The target was a ThiamineS protein from Micrococcales, possibly just one domain of it. Its site was a surface of strands and loops, with charged side chains next to a hydrophobic patch.

Target sequence: MAELHTRTAPGGTAGVDGRDRAPRTVTVRYFAAAEEVTGRSEEELVVAGGTIRDLRAALLARYGDAMGAVVRTGSFLVDGVVETDDAAPLAGRVDVLPPFAGG

The starting binder was a nanobody: QVQLQESGGGLVQAGGSLRLSCAASGSISGIILIGWYRQAPGKLRELVAAIYSDGSTLYADSVKGRFTISRDNAKNTVYLQMNSLKAEDTAVYYCNALQIIGGVLYNYWGQGTQVTVSS

Predicted structure:
């Protein structure tokens, strides 16, 4: 018996609209390699779709291939909390950081 | 390495105040963020407040207007002033520091300090 759990998993309809992430203004702060690529410590971006995936795409579109390595290997904090899920919603502040030491 | 020493937890009546301290020592160059997280029994650890090296701050919505994070650079110490405490603020409070050295991010946690708010 095989089951697909993509969109049929219990996702409440309460609260945030998980299907259409409205564009949002995000304060993006850049550290280390991200700061070097962008030439700035922070900026405000309007990100279509409202998720980490959308931010990654926006940064790639804005800064090109140099940003590719940064967003591929780096870490994201959303309002101070590490987010690893590309579908996670953005919040008012996102930090673009280097990868964690991990071996 | 960075060592974080927390202090200031304890038992307090609802409506009261406490001040937590987090003293950072060791190889502290490159710390970009020091913050406070809390965890109540049976719940996930959550951000309470954080202060960046440039002095900018973040607060969880649940504590805005009641808690203030601040920094004494001479002592390498971050404070959390907690006013108008409520029963729901009862938790173990952890200090956390993020450090960038050589393009790599390091994460440090203190041992935690218990805050108990009685009604």
């Amino acid at each position: 018996m095989a089951e697909l759990h993509t969109r049929t998993a219990p996702g409440g309809t309460a609260g945030v609209d998980g299907r259409d992430r409205a564009p949002r203004t995000v304060t993006v702060r850049y550290f280390a390699a991200a700061e070097e690529v962008t030439g700035r410590s922070e900026e405000e971006l309007v990100v279509a779709g409202g998720t980490i995936r959308d931010l990654r795409a926006a940064l790639l579109a804005r800064y090109g291939d140099a940003m590719g390595a940064v967003v591929r290997t780096g870490s994201f904090l959303v309002d101070g909390v590490v987010e690893t899920d590309d579908a996670a919603p953005l919040a008012g502040r996102v930090d673009v950081l280097p990868p964690f030491a991990g071996g | 390495q960075v060592q974080l020493q927390e202090s200031g937890g304890g038992l307090v009546q609802a409506g009261g105040s406490l001040r937590l301290s987090c003293a950072a020592s060791g190889s502290i160059s490159g710390i970009i963020l020091i913050g406070w997280y809390r965890q109540a029994p049976g719940k996930l650890r959550e951000l309470v407040a954080a202060i960046y090296s440039d002095g900018s701050t973040l607060y969880a919505d649940s504590v805005k207007g009641r808690f203030t994070i601040s920094r004494d650079n001479a002592k390498n110490t971050v404070y959390l002033q907690m006013n108008s405490l409520k029963a729901e603020d009862t938790a173990v409070y952890y200090c956390n520091a993020l450090q960038i050295i050589g393009g790599v991010l390091y994460n440090y946690w203190g041992q935690g300090t218990q805050v108990t708010v009685s009604s």

Residues are numbered sequentially along each chain, not by an antibody scheme. The nanobody's CDR2 loop faced the target's Arg29, Arg93 and Asp95, while CDR3 covered Leu77 and the stretch from Leu97 to Ala101. All structures and binding effects were model predictions, and experiments might show something different. Each mutant was compared with the parent sequence, meaning the best design up to that point.

## L105Q

The first swap, L105Q, replaced a CDR3 leucine that lay against the target's Leu97, Pro98 and Phe100 and formed backbone hydrogen bonds with Pro99 and Ala101. It was predicted to impair binding. The mutant could not be placed reliably on the target, perhaps because a polar amide suited this greasy patch poorly.

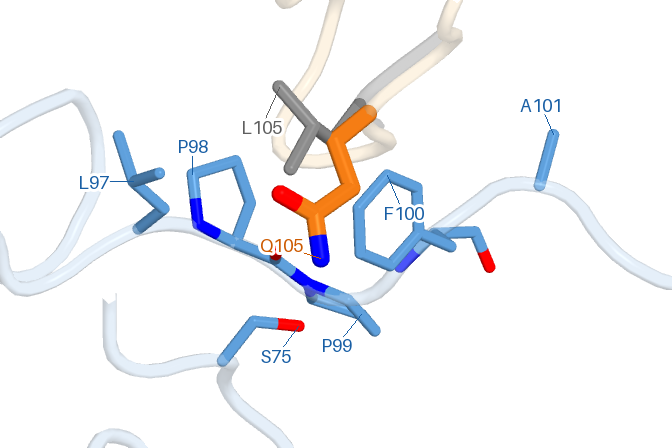
L105Q is overlaid on the parent complex near target residues Leu97 to Ala101, with the old side chain gray, the new one orange and the target's residues blue. Only one of the repeated predictions is pictured each time, with dashes for its possible hydrogen bonds; the text goes by what most predictions agree on, which may be fewer bonds.

## S56D

In CDR2, S56D changed a serine that hydrogen-bonded to the target's Arg29. This mutant was expected to be a stronger binder and became the parent sequence. Asp56 formed salt bridges with the target's Arg29 and Arg93, so the gain probably came from setting a negative charge beside their positive ones.

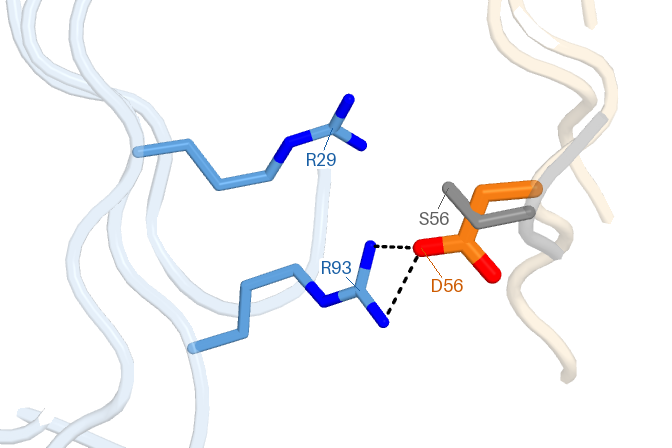
S56D is shown with the target's Arg29 and Arg93.

## Y52L, D56G, G103L and L105Q

Y52L and D56G altered residues touching the target's arginines, G103L enlarged a glycine that grazed its Pro98 and Pro99, and L105Q returned. The calculation strongly disfavored the combination. No dependable complex emerged. Losing the Asp56 charge plausibly contributed, but the effects could not be separated.

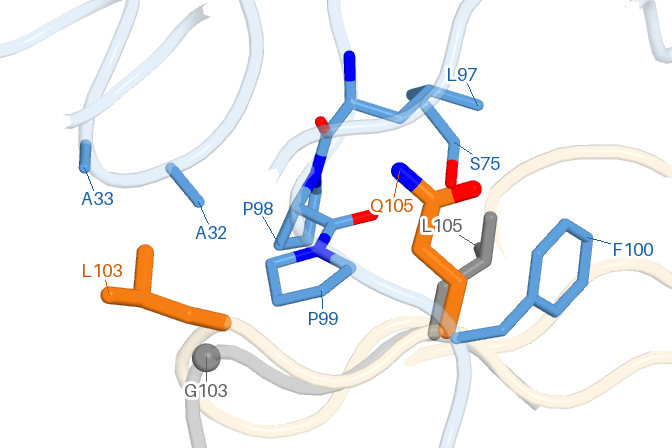
L105Q and G103L are overlaid on the parent complex near the target's Ala32 and Leu97 to Phe100.

## Y52G

Y52G removed a CDR2 tyrosine that rested against the target's Arg29, Phe31, Arg93 and Asp95 and hydrogen-bonded to that aspartate. The mutant was expected to be a much weaker binder. Its placement was uncertain, but glycine has no side chain and presumably left the ring's space empty.

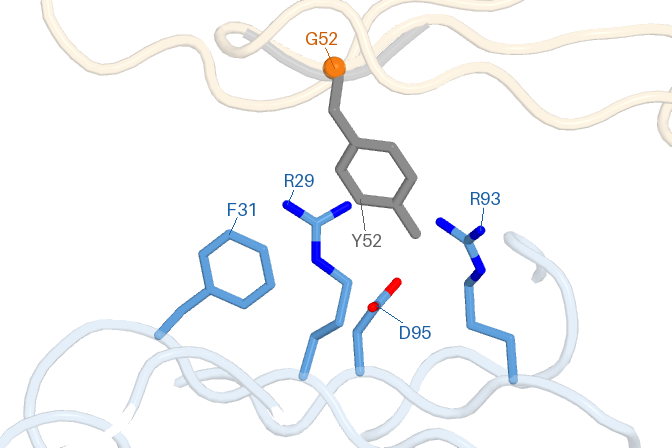
Y52G is overlaid on the parent complex among the target's Arg29, Phe31, Arg93 and Asp95.

## Y52V

Y52V put a small, branched hydrophobic residue in place of the same tyrosine, beside the target's Phe31 and Asp95. This was predicted to impair binding severely, and no clear binding arrangement was found. Valine probably lacked the reach, and its side chain could offer Asp95 no hydrogen bond.

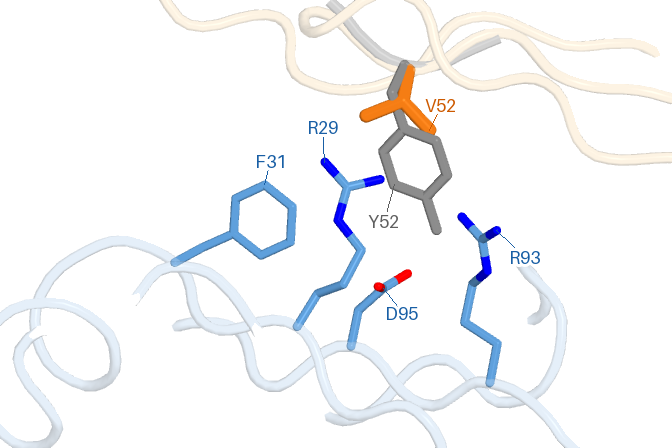
Y52V is overlaid on the parent complex beside the target's Arg29, Phe31, Arg93 and Asp95.

## L58M

The binder's Leu58 touched the target's Asp79 and Arg93, and L58M made it longer and more flexible. The calculation disfavored the swap. Methionine kept those neighbors and reached the target's Gly80, while the binder's Leu98 gained contact with Phe100. The contacts did not explain the loss.

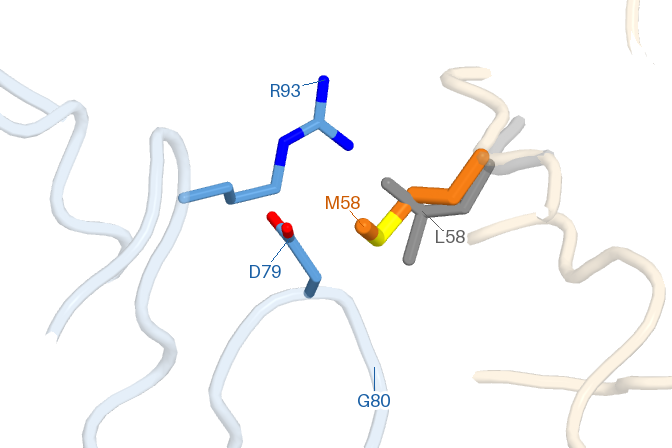
L58M is shown with the target's Asp79, Gly80 and Arg93.

## D54G

D54G took away a CDR2 aspartate that formed a salt bridge with the target's Arg29. A much weaker binder was expected, and the complex could not be modelled with confidence. The missing charge was a likely cause, although glycine might also have loosened the loop.

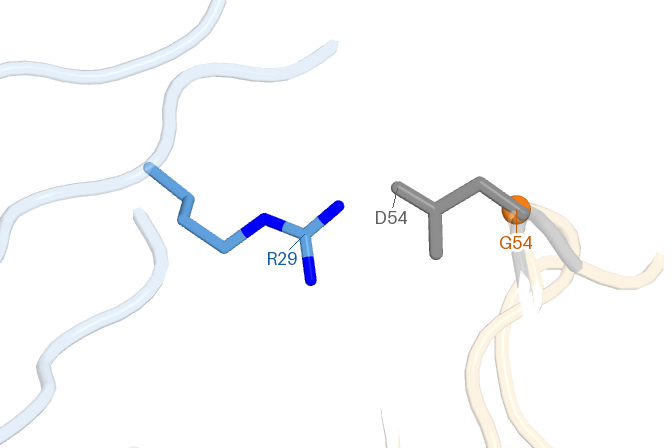
D54G is overlaid on the parent complex next to the target's Arg29.

## L98I

In CDR3, Leu98 sat against the target's Leu77, and L98I exchanged it for its isomer. The swap was strongly disfavored by the calculation, leaving no trustworthy contacts to inspect. Isoleucine is similarly hydrophobic but branches closer to the backbone, which suggested that shape mattered here.

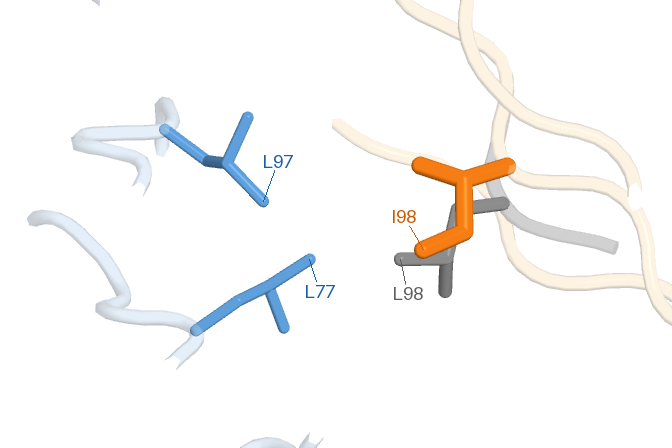
L98I is shown with the target's Leu77 and Leu97.

## I32N, Y52Q, D54F and Y106H

I32N and Y52Q changed neighbors of the target's Phe31, D54F replaced a partner of its Arg29, and Y106H altered a contact with its Ala101. Together they were predicted to impair binding greatly. The mutant had no well-defined position on the target. Losing the ring at 52 and the charge at 54 may have been enough to explain this.

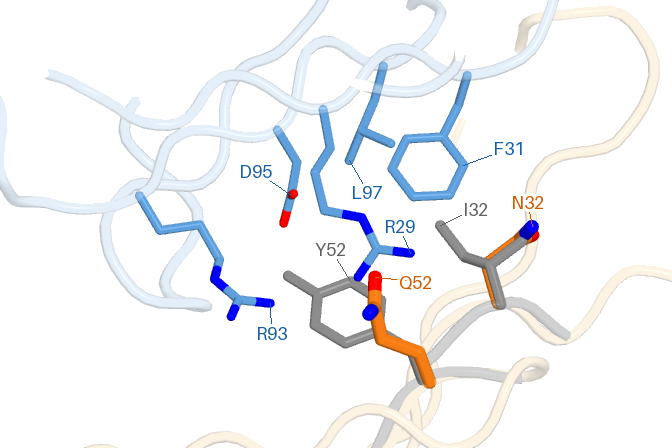
Y52Q and I32N are overlaid on the parent complex near the target's Arg29, Phe31, Asp95 and Leu97.

## I32V, L33M, D54G and G103T

In CDR1, I32V shortened a contact with the target's Phe31, and L33M changed a residue that only brushed its Leu77 and Gly80. They came with D54G, opposite Arg29, and G103T, near Pro98 and Pro99. The mutant was expected to be a far weaker binder, and its interface remained unresolved. D54G had been very costly alone, so little could be inferred about the other swaps.

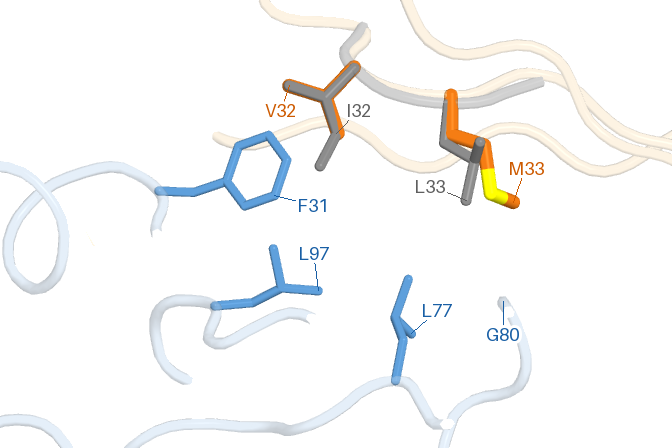
I32V and L33M are overlaid on the parent complex near the target's Phe31, Leu77, Gly80 and Leu97.

## I32L, Y52F, D54E and N107D

Next, I32L, Y52F, D54E and N107D substituted close relatives for residues touching the target's Phe31, Asp95, Arg29 and Phe100, respectively. The calculation strongly disfavored the set and gave no reliable structure for the complex. Phenylalanine lacks the hydroxyl that could bond to Asp95, and glutamate holds its charge farther out. Either might have mattered, but no single swap could be blamed.

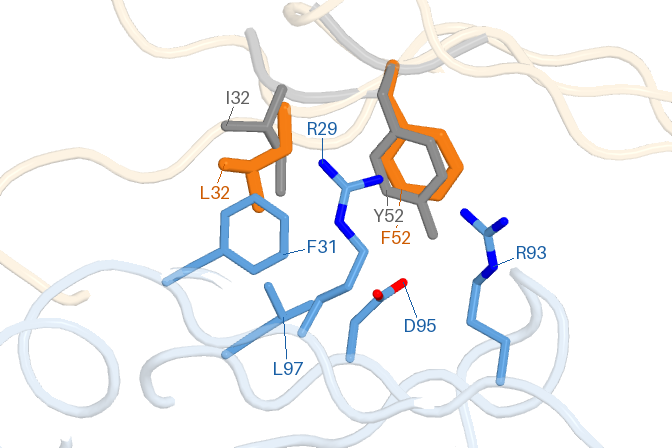
Y52F and I32L are overlaid on the parent complex near the target's Arg29, Phe31, Asp95 and Leu97.

## L58F

L58F introduced an aromatic ring where the binder's leucine met the target's Asp79 and Arg93. It was predicted to impair binding. Phenylalanine stayed against Asp79 but lost Arg93. Since methionine had kept Arg93 and also fallen short, leucine's compact shape may have mattered more than that particular contact.

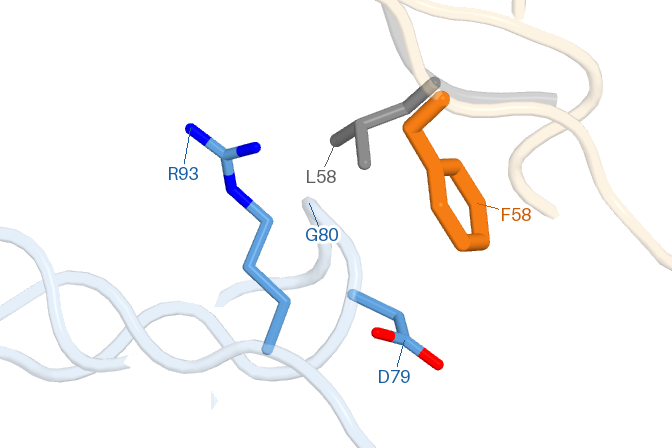
L58F is shown with the target's Asp79, Gly80 and Arg93.

## N107Q

The binder's Asn107 lay against the target's Phe100, and N107Q lengthened it by a methylene group. The calculation favored this swap, and it was carried forward. Gln107 touched the same ring. Its extra reach may have allowed a more comfortable fit, though no new contact accounted for the gain.

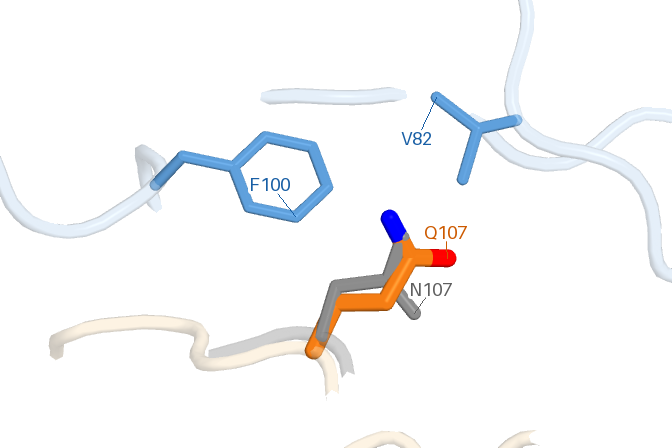
N107Q is shown with the target's Val82 and Phe100.

## I28T, T57K, I101A and V104L

I28T, T57K and I101A changed binder residues with no lasting hold on the target, while V104L enlarged one that touched the target's Ala101. The mutant was expected to be a stronger binder, and all four swaps entered the parent sequence.

Leu104 now reached the target's Pro99 as well as Ala101, and the binder's Ile32 picked up Leu97. The other new residues still made no consistent contact. Better coverage of the target's loop was a plausible reason, but V104L was never tried alone.

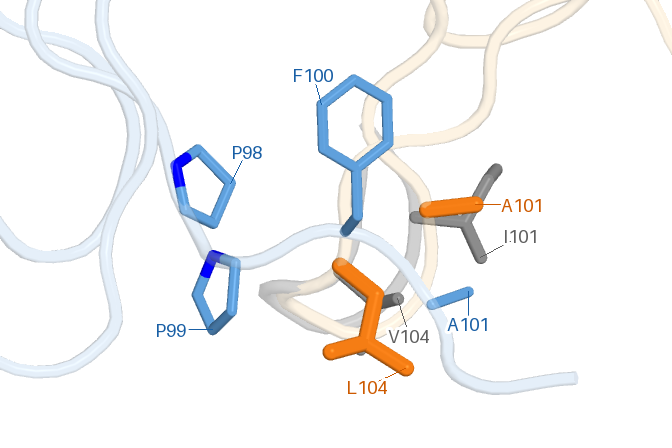
V104L and I101A are shown with target residues Pro98 to Ala101.

## Y52R

In the new parent sequence, Tyr52 touched the target's Phe31 and hydrogen-bonded to its Asp95. Y52R gave this position a positive charge and was predicted to impair binding.

Arg52 formed a salt bridge with Asp95 but sat close to the target's Arg29 and Arg93. The binder's Asp56 lost its bridge to Arg29, Leu47 lost Val81, and Leu104 lost Pro99, although its Ser53 gained a hydrogen bond to Arg29 and its Leu33 settled against Leu77. Repulsion among the arginines and loss of the ring probably outweighed the gains.

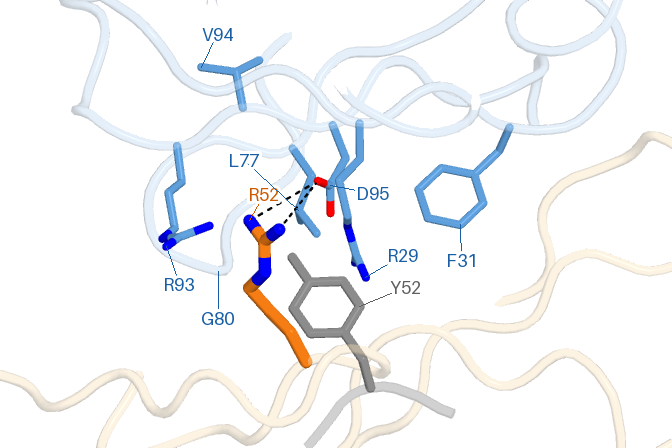
Y52R is shown among the target's Arg29, Phe31, Arg93 and Asp95.

## D56E

D56E lengthened the binder's acidic side chain that bridged the target's Arg29 and Arg93. Predicted binding was about the same, so the parent sequence kept aspartate. Glutamate made the same salt bridges, suggesting that charge counted for more than exact length here.

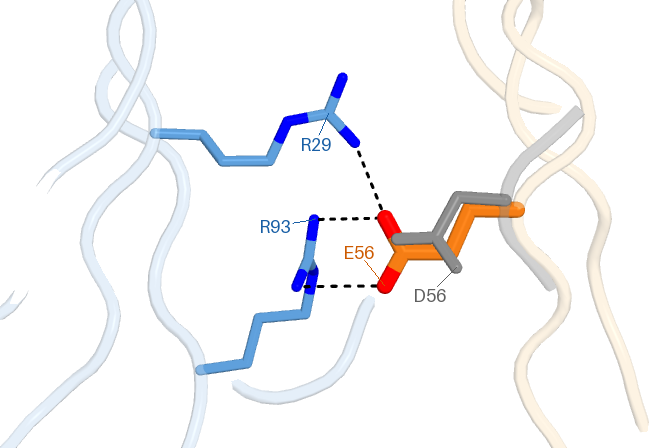
D56E is shown with the target's Arg29 and Arg93.

## I32L, Y52S, L104H and L105F

I32L and Y52S changed residues lying against the target's Phe31, while L104H and L105F changed those covering its Leu97 to Ala101. The result was expected to be a much weaker binder, with no convincing fit to the target. Serine at 52 resembled the small residues already disfavored there, and the bulkier CDR3 rings may have added to the cost.

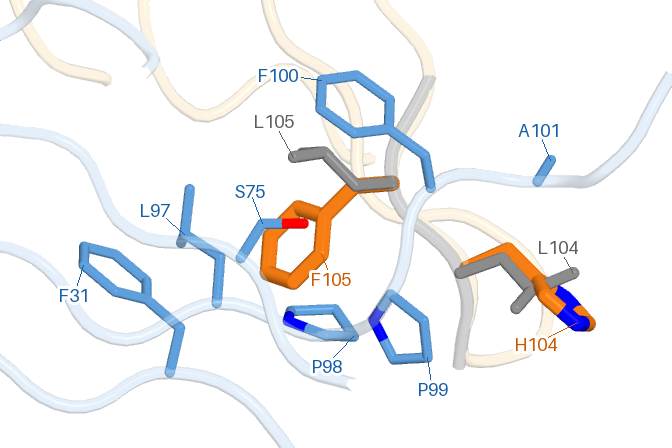
L105F and L104H are overlaid on the parent complex near the target's Phe31 and Leu97 to Ala101.

## Y52T

Y52T replaced the tyrosine beside the target's Phe31 and Asp95 with a shorter hydroxyl-bearing residue. The calculation strongly disfavored it. The nanobody shifted on the target, and Thr52 merely grazed Arg29. A hydroxyl was apparently of little use without a side chain long enough to bring it to Asp95.

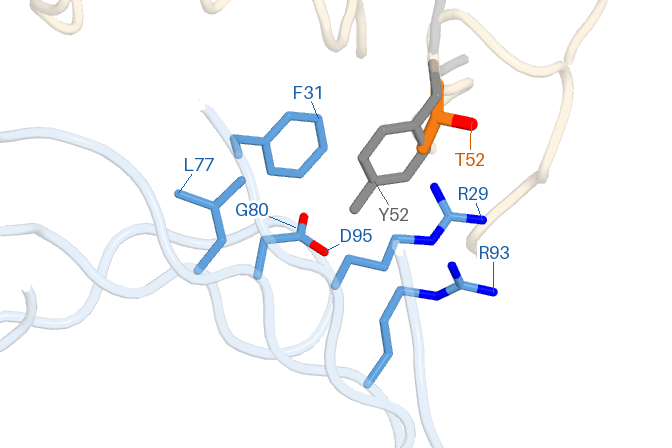
Y52T is shown with the target's Arg29, Phe31, Arg93 and Asp95.

## The final design

The best design overall carried I28T, S56D, T57K, I101A, V104L and N107Q. It was expected to be a much stronger binder than the starting nanobody, and its interface was predicted with confidence.

Final sequence: QVQLQESGGGLVQAGGSLRLSCAASGSTSGIILIGWYRQAPGKLRELVAAIYSDGDKLYADSVKGRFTISRDNAKNTVYLQMNSLKAEDTAVYYCNALQIAGGLLYQYWGQGTQVTVSS

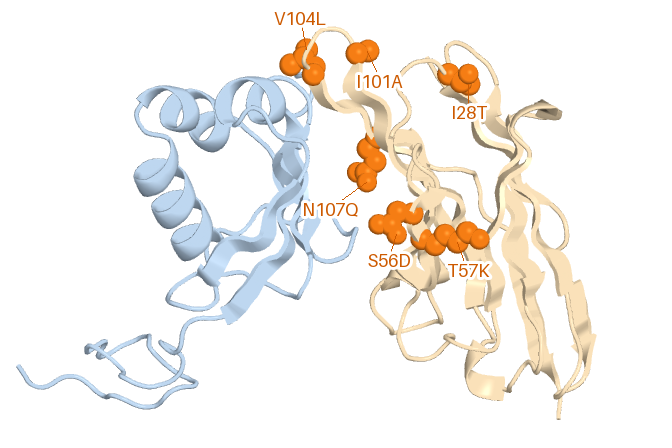
The final complex is shown with the target pale blue, the binder pale orange and the side chains that differ from the start as orange spheres.

## What the target wanted

Opposite the target's Arg29 and Arg93, the predictions favored an acidic CDR2, with aspartate at binder position 54 and either aspartate or glutamate at 56. They preferred tyrosine at 52, where it both covered the target's Phe31 and hydrogen-bonded to Asp95, and leucine over methionine or phenylalanine at 58.

On the hydrophobic side, they favored the binder's Leu98 against the target's Leu77 and Val82, and Leu105 along Leu97 to Ala101, where the backbones paired. The binder's Ile32, Leu47, Ile100, Leu104 and Tyr106 completed this surface, though none was tested alone. Glutamine was preferred to asparagine at 107, even though its contact with Phe100 was not evident in the final complex.

The predictions argued against small or positively charged residues at binder position 52, glycine at 54, isoleucine at 98 and polar glutamine at 105. Overall, they favored negative charge facing the arginines, a tyrosine beside them, and closely fitting hydrophobic side chains over the neighboring patch.